# Side-chain swaps in a minibinder against a MaoC-like domain protein

The target was a MaoC-like domain-containing protein from Gammaproteobacteria: MLYLEDLHVGDRFISRAYEMTVDEIKQFAHQFDPQPFHTNEIEAANHPIFKGLAASGWHTSAVTMRLWTECFPVAYGLIGSEAQVRWPRPTRAGDQIHVEVEITEIKPSKSKPDRAIVSYTTETLNQNGEAVLLGNTKILVFSKNYRPDL

The starting binder was an 81-residue helical miniprotein: SERLENIRRQIRYLAEQYRKALRRIKKLKRQLKKLESSGEGDEEEIEKLEKQIKAYKRYARKLAESMAKKIERYREALREQ

Predicted structure:
């Protein structure tokens, strides 16, 4: 697990590649974002903008979170204070996506020296090297010296 | 120490992904060669494979660079013991 002392501005974390399948795209969309272009291949193919089945942007974000927990395992979990997310391109069935994280800022707490707000950028890239998600995230990170019960 | 173990785990993870990326590049190169040798290659399909090979080579390079940085961090942590 990573503590505050393990992180430096400019540090990078790179995930494994993850395959987005037709079945996963439809399953997520049916539960959480049932747009015709995320659930029905025929309607998606005929859609004037999407022109084919695409994953929900929220699905791409959920996979990004999974890949974060694997390549960027912060102690006590990824405790988000704010995030900005953009979806410049859809994720398609059969895509191989991976995550690249870069630490951009570490802002120590003035009142609580056992923690800091850590800012990082995220790029989620497909098999063509194209971004399907761009993120800017702030998380709370604890020092190894943090004492939760005192 | 837990710091040394954390760095070793990161290096092992990156090394595994690097090996997988190299295998993927090899598979894509074989697919491209087969398509080119057929003489009936769809130009669009050839360009897609070339783009993917380029992207996977870049990904492999980033993995290798990250491993090199983690190895240096490991050496620094050993000196601090």
């Amino acid at each position: 697990m990573l503590y505050l002392e393990d992180l430096h501005v400019g540090d990078r974390f790179i995930s494994r590649a993850y395959e987005m399948t037709v079945d996963e795209i439809k399953q997520f969309a049916h539960q959480f974002d049932p747009q015709p272009f995320h659930t029905n291949e025929i309607e998606a193919a005929n859609h004037p903008i999407f022109k084919g089945l695409a994953a929900s942007g929220w699905h791409t974000s959920a996979v990004t979170m999974r890949l974060w927990t694997e390549c960027f395992p912060v102690a006590y979990g990824l405790i988000g204070s704010e995030a900005q997310v953009r979806w410049p391109r859809p994720t398609r069935a059969g895509d191989q996506i991976h995550v690249e994280v870069e630490i951009t800022e570490i802002k120590p707490s003035k009142s609580k020296p056992d923690r800091a707000i850590v800012s990082y950028t995220t790029e989620t890239l497909n098999q063509n090297g194209e971004a399907v998600l761009l993120g800017n995230t702030k998380i709370l990170v604890f020092s190894k010296n943090y004492r939760p019960d005192l | 120490s837990e710091r040394l173990e954390n760095i070793r785990r990161q290096i092992r993870y990156l090394a595994e992904q690097y090996r997988k990326a190299l295998r993927r590049i090899k598979k894509l190169k074989r697919q491209l060669k087969k398509l080119e040798s057929s003489g009936e290659g769809d130009e669009e399909e050839i360009e897609k494979l070339e783009k993917q090979i380029k992207a996977y080579k870049r990904y492999a390079r980033k993995l290798a660079e990250s491993m090199a940085k983690k190895i240096e961090r490991y050496r620094e942590a050993l000196r601090e013991q």

The site ran from the target's N-terminus (M1 to H8) along a strand and loop (D11 to A17) to neighboring strand residues (Q96, H98, E100) and a loop at Q127 to E130. Binder helix 1 lay near the N-terminus and R16, while helix 2 crossed the strands and reached the Q127 loop.

All structures and effects on binding described here came from computation, and none was measured. Each candidate was built from the current lead, initially the starting binder, and compared with it. Swaps always refer to binder residues.

## 1. E2Y and Q10L

E2Y with Q10L, both in helix 1, gave a far poorer predicted binder. E2 had formed a salt bridge with target K144, which tyrosine cannot replace, and Q10 had only grazed target L2 and F13. The candidate could not be placed reliably, leaving its new contacts unknown.

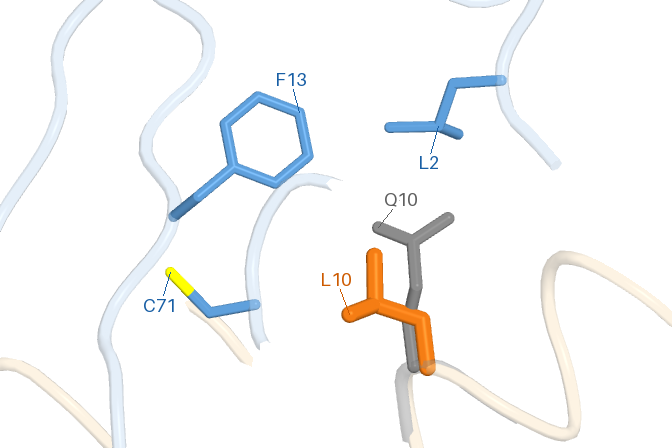
Q10L is overlaid on the earlier pose near target L2, F13 and C71, with the old side chain gray, the new one orange and target residues blue. In every panel, a dashed line is a polar contact in that particular model; the text goes by what most predictions agree on, which may be fewer bonds.

## 2. R3K, A55M and Y59I

R3K, A55M and Y59I together scored far below the current lead. R3 had been peripheral, but in helix 2, A55 had rested on target N128, and Y59 had packed against target I14 and H98 while hydrogen-bonding to the S15 backbone. Methionine needs more room and isoleucine lacks a hydroxyl, so either might have hurt. No trustworthy pose emerged.

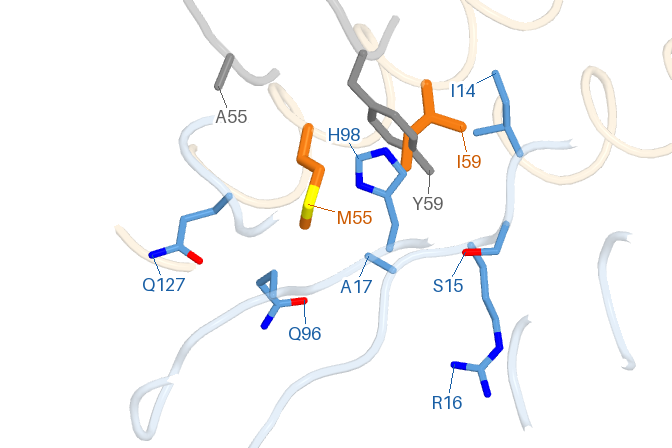
Y59I and A55M are shown with target residues including I14, S15, H98 and Q127.

## 3. R3S and K51F

R3S plus K51F was expected to reduce affinity sharply. Position 3 stayed at the fringe, near target D6. In helix 2, phenylalanine kept the lysine's packing on target N128 but lost its salt bridge to E130, which seemed the likelier cost.

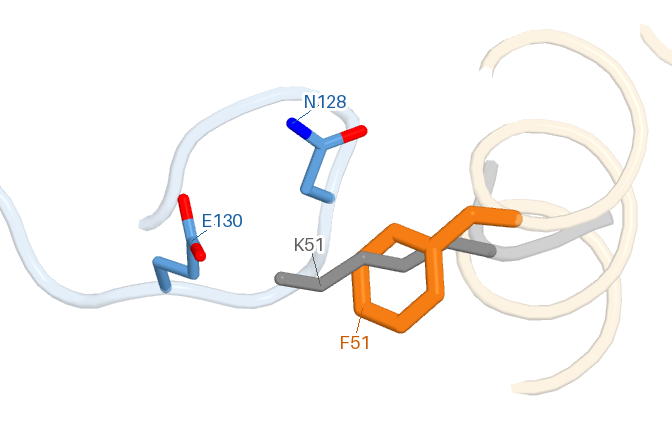
K51F is shown beside target N128 and E130.

## 4. R24Q, K70R and A77L

The combination of R24Q, K70R and A77L was computed to be strongly unfavorable. Only K70, in helix 2, had made a steady contact, a hydrogen bond to the backbone of target R12. Arginine can also donate such a bond, and with no dependable pose the contacts did not explain the drop.

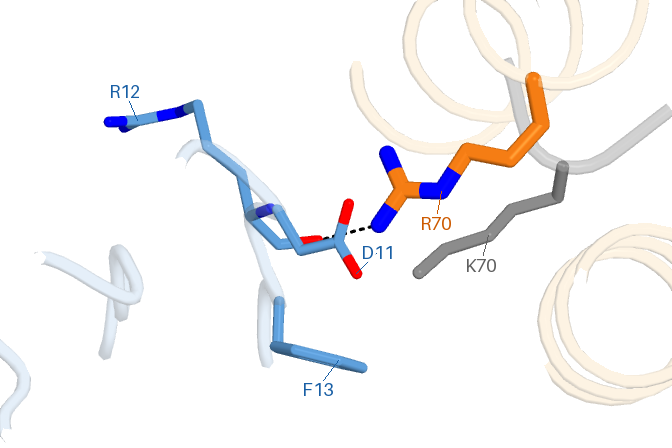
K70R is shown with target D11, R12 and F13.

## 5. N6K, K51R and Q52A

With N6K, K51R and Q52A, the candidate scored far below the current lead. K6 kept the hydrogen bond to the target M1 backbone and added a salt bridge to D6. However, R51 did not retain the bridge to target E130, A52 only brushed the Q127 that glutamine had packed against, and binder K70 lost its backbone bond. The helix 2 losses apparently outweighed the new charge pair.

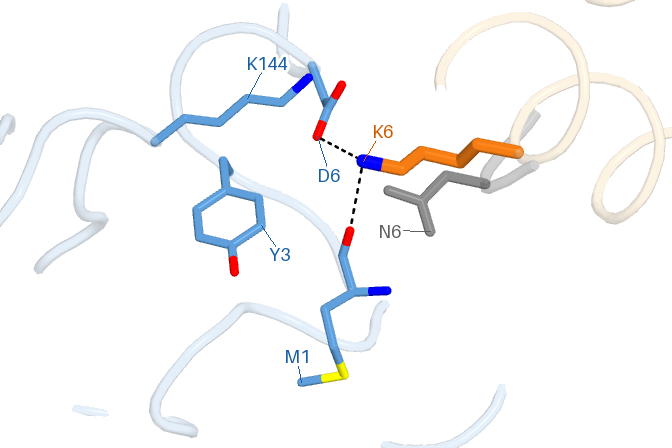
N6K is shown among target M1, Y3, D6 and K144.

## 6. R9H, K51I and A55P

R9H, K51I and A55P made a much poorer predicted binder. H9 lost a faint contact with target M1, and I51 gave up the E130 salt bridge. P55 packed on target Q127 and N128, but binder Q52 and Y56 came off Q127, and Y59 came off I14. Proline disrupts helical hydrogen bonding, so a distorted helix 2 was a plausible cause.

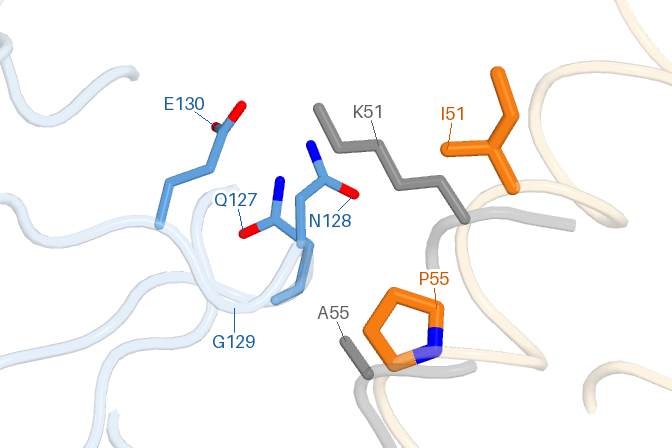
A55P and K51I are shown against the target loop from Q127 to E130.

## 7. R3Q, I7L and R19G

R3Q, I7L and R19G, all in helix 1, were together expected to enhance affinity, and this candidate became the current lead. Position 3 still only grazed target D6, and the other two made no steady contact before or after. Binder E2 and N6 gained packing on target Y3 and L2, respectively, suggesting that the helix had settled differently. No single swap could be credited.

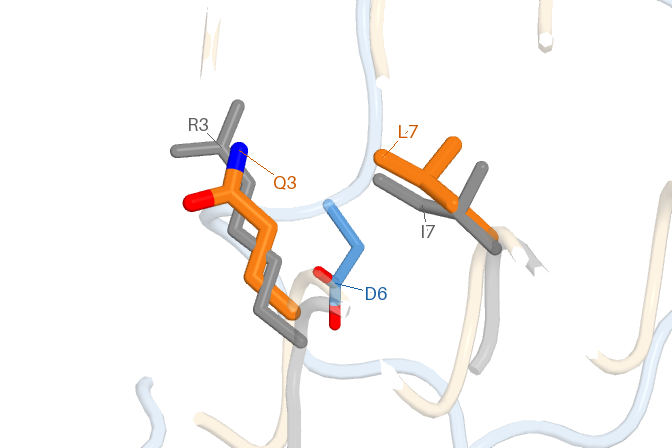
R3Q and I7L are shown with target D6.

## 8. K51Y, L63Q and R73Q

K51Y, L63Q and R73Q were computed to be highly unfavorable. Along helix 2, they removed the charge paired with target E130, the hydrophobic side chain on I14, and the arginine that had bridged to D11 while packing and hydrogen-bonding with H8. Any of these could have mattered, and the binder's position was left uncertain.

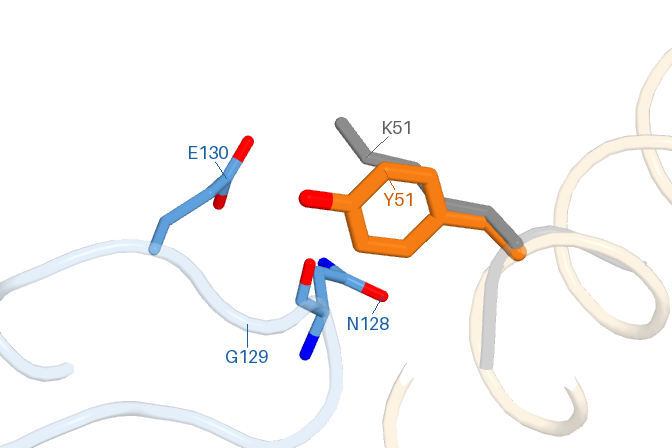
K51Y is overlaid on the earlier pose beside target N128, G129 and E130.

## 9. Q10F, Q52E and K62S

The candidate carrying Q10F, Q52E and K62S scored far below the current lead and had no reliable pose. Q10 had made only light contact. Q52 had packed on target Q127, and glutamate brought negative charge toward a loop already bearing E130. Serine was too short, and lacked the charge, to reproduce the packing and salt bridge of K62 with target E100.

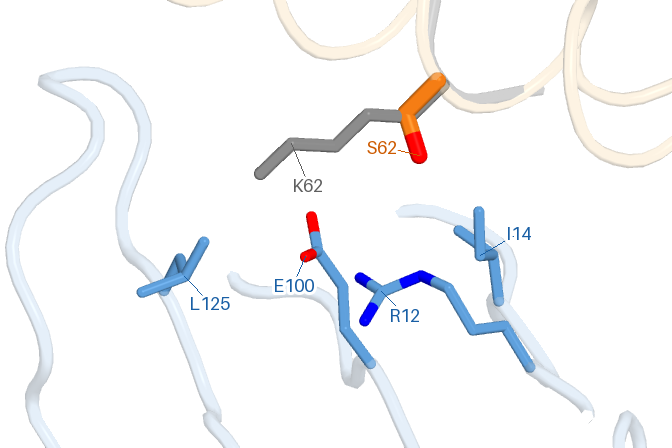
K62S is overlaid on the earlier pose with target R12, I14, E100 and L125.

## 10. E2P, Q17K and K51R

A large loss of affinity was expected from E2P, Q17K and K51R. E2 had packed on target Y3 and Q17 on target R16, where lysine might meet charge repulsion. Arginine at 51 had already missed target E130 in candidate 5. The model gave no credible placement with which to test these ideas.

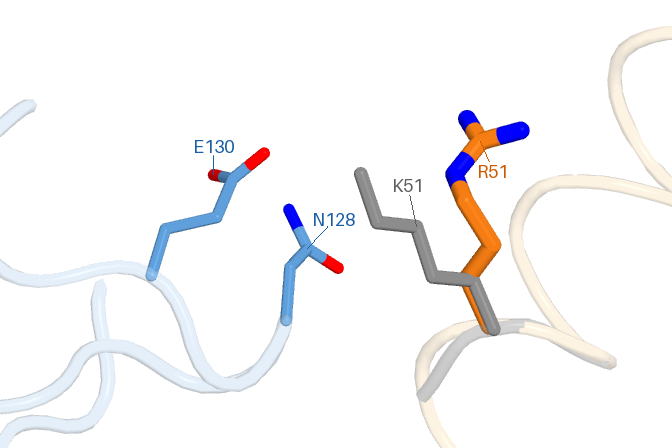
K51R is overlaid on the earlier pose next to target N128 and E130.

## 11. Y56F

Y56F alone scored about level with the current lead and was not kept. The helix 2 ring still packed on target Q127 and now also met Q96, as did binder R24. The hydroxyl appeared dispensable, and the extra packing brought no clear benefit.

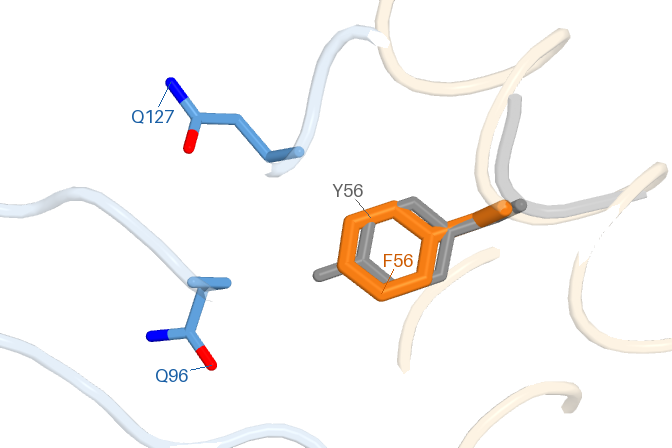
Y56F is shown with target Q96 and Q127.

## 12. Q52G

Q52G gave a poorer predicted binder. Glycine barely reached target Q127 and N128, and binder Y56 also lost its packing on Q127. Binder K62 no longer sat close to the like-charged target R12, but this did not compensate. The glutamine probably helped seat helix 2 on the loop, and glycine may also have loosened the helix.

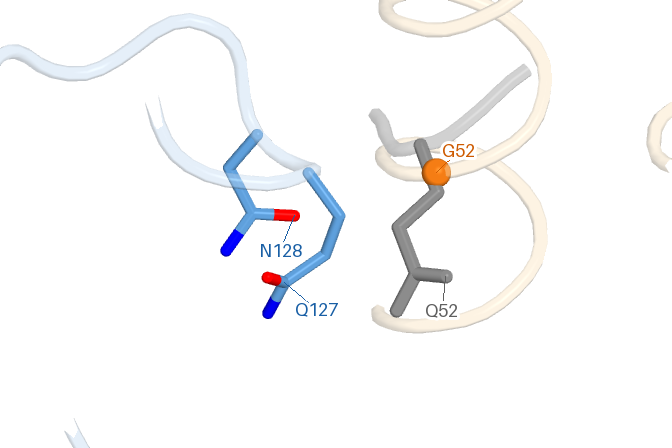
Q52G is shown near target Q127 and N128.

## 13. Q17V

Q17V was computed to be favorable and was carried into the current lead. Like glutamine, valine packed on target R16 from helix 1, and binder Y59 gained a hydrogen bond to the target A17 backbone. A compact nonpolar group may have fitted the aliphatic stem of the arginine better.

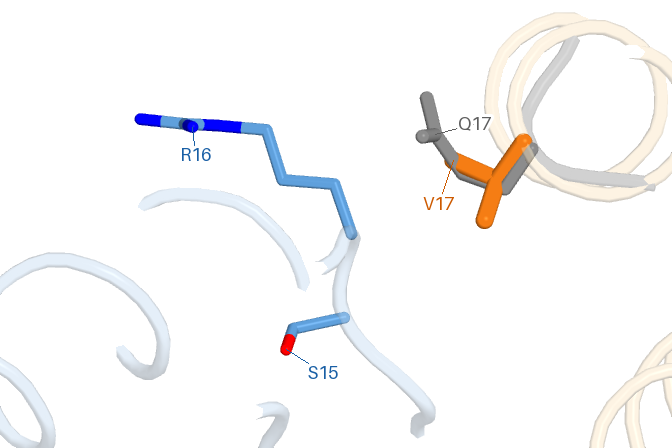
Q17V is shown beside target S15 and R16.

## 14. E2M and N6M

E2M with N6M left predicted affinity essentially unchanged, and neither was retained. M2 packed on target Y3, which glutamate had only brushed in the current lead. M6 packed on target M1 and L2 but gave up the asparagine's hydrogen bonds to the M1 backbone and D6. Nonpolar contact seemed to trade evenly for polar contact.

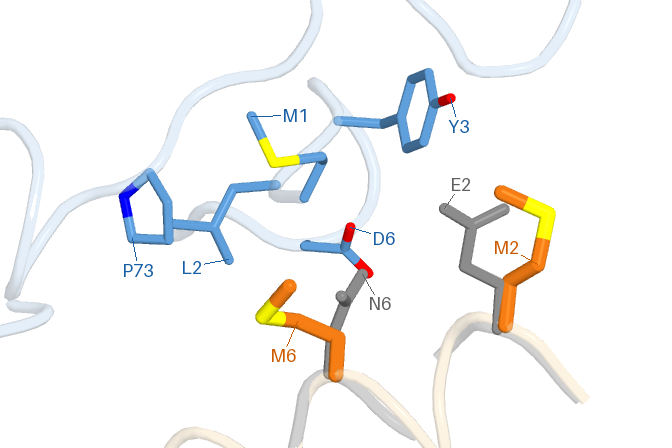
N6M and E2M are shown with target residues including M1, L2, Y3 and D6.

## 15. R30A

R30A was computed to be neutral, so the current lead stood. Neither side chain at this helix 1 position made steady contact with the target, consistent with the lack of effect.

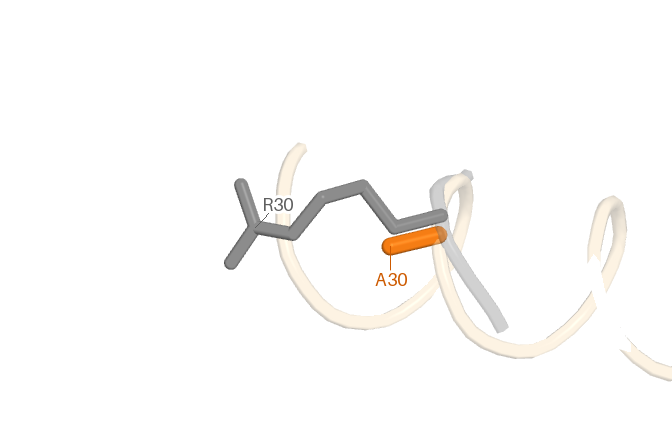
R30A is shown with no target residue near enough to draw.

## 16. V17W and Q52S

V17W and Q52S together were expected to reduce affinity greatly. Tryptophan still packed on target R16, but binder Y59 lost its bond to A17. Serine replaced packing on target Q127 with a hydrogen bond to its backbone, and binder K51 gained packing on E130. Excess bulk at 17, a shortened side chain at 52, or both could have been responsible.

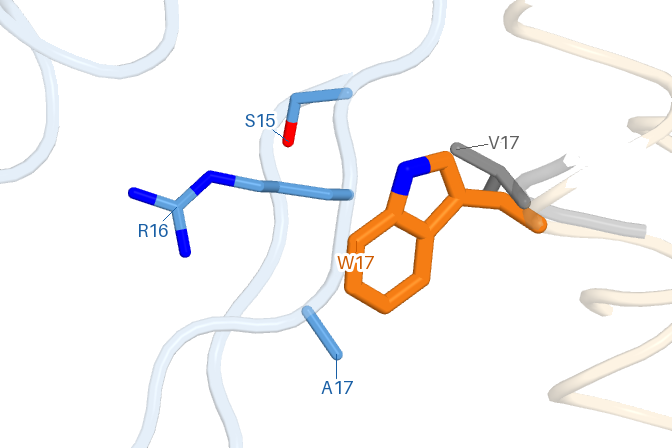
V17W is shown with target S15, R16 and A17.

## 17. K62R and S66T

K62R with S66T scored above the current lead and replaced it. In helix 2, arginine preserved the packing and salt bridge with target E100, while remaining near the positive R12. Threonine packed on target R12, which serine had only skimmed, so its extra methyl group may have helped, though the swaps were not separated. Binder Y59 lost its bond to target A17, suggesting that bond was not essential.

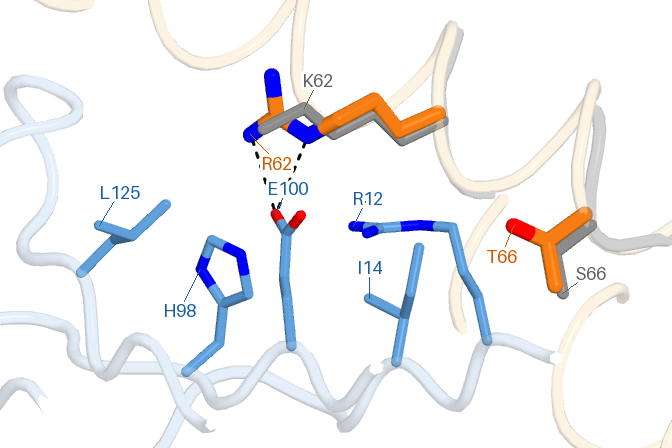
K62R and S66T are shown with target R12, I14, H98, E100 and L125.

## 18. M67I and K70R

M67I plus K70R scored roughly the same as the current lead and was set aside. Position 67 stayed clear of the target, and R70 kept the bond to the target R12 backbone. Binder Y13 and V17 gained packing on target E70 and S15, while N6 and T66 lost theirs on L2 and R12. Arginine was thus tolerated here, making it a less likely sole cause of the drop in candidate 4.

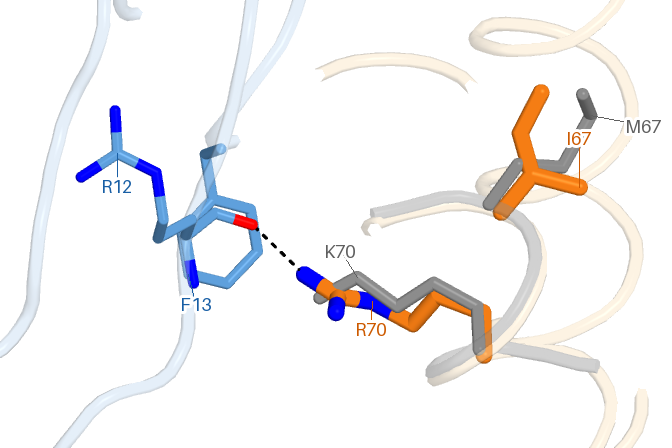
K70R and M67I are shown near target R12 and F13.

## 19. K20E, Y56F and E76A

K20E, Y56F and E76A made no appreciable difference to predicted binding and were not adopted. E20 came just within reach of target R16 without forming a salt bridge, F56 again added Q96 to its Q127 contact, and position 76 stayed off the interface. Binder Y13 gained packing on target E70 and Y59 regained its A17 bond, again showing that added contacts need not bring a computed gain.

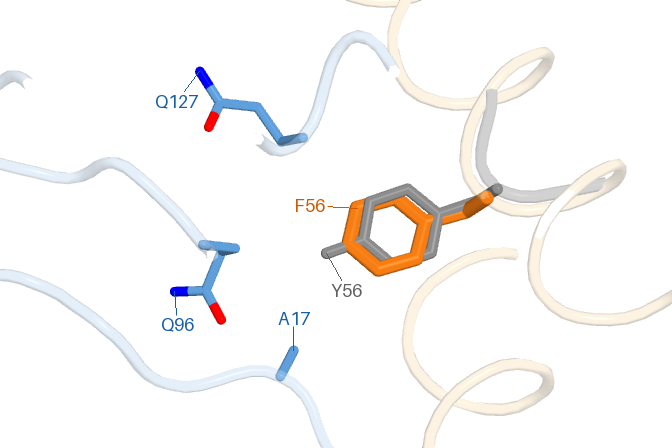
Y56F is shown with target A17, Q96 and Q127.

## The final design and what the target favored

The best design overall was candidate 17, carrying R3Q, I7L, Q17V, R19G, K62R and S66T: SEQLENLRRQIRYLAEVYGKALRRIKKLKRQLKKLESSGEGDEEEIEKLEKQIKAYKRYARRLAETMAKKIERYREALREQ

It was a far better predicted binder than the start, with a confidently modelled interface.

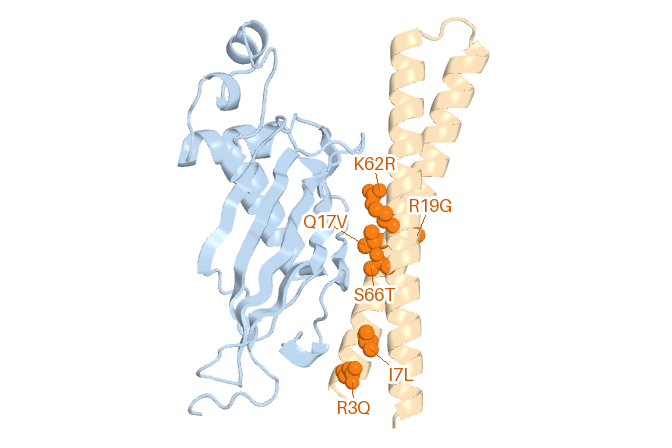
The final complex is shown with the target pale blue, the binder pale orange and side chains that differ from the start as orange spheres.

The predictions favored keeping helix 2 seated on the target's Q127 loop. That meant lysine at binder position 51 for target E130, glutamine at 52, a small alanine at 55, and tyrosine or phenylalanine at 56. Every candidate that replaced K51 scored far lower, although each carried other swaps, whereas the cost of Q52G was seen in isolation.

Further along, the favored design used Y59 and L63 to cover target I14, a long positive side chain at 62 for E100, threonine at 66 against R12, lysine or arginine at 70 for the R12 backbone, and R73 for H8 and D11. Evidence for these came from grouped swaps and modelled contacts.

On helix 1, the predictions favored a compact valine at 17 against target R16, alongside Y13, which met S15, C71 and the R16 backbone but was never varied. Positions 2 and 6 accepted either their polar residues or a pair of methionines. The computed results argued against proline or glycine in the loop-facing stretch of helix 2, shortening residue 52, removing the charges paired with the target's acidic residues and, less certainly, placing bulk or positive charge at 17.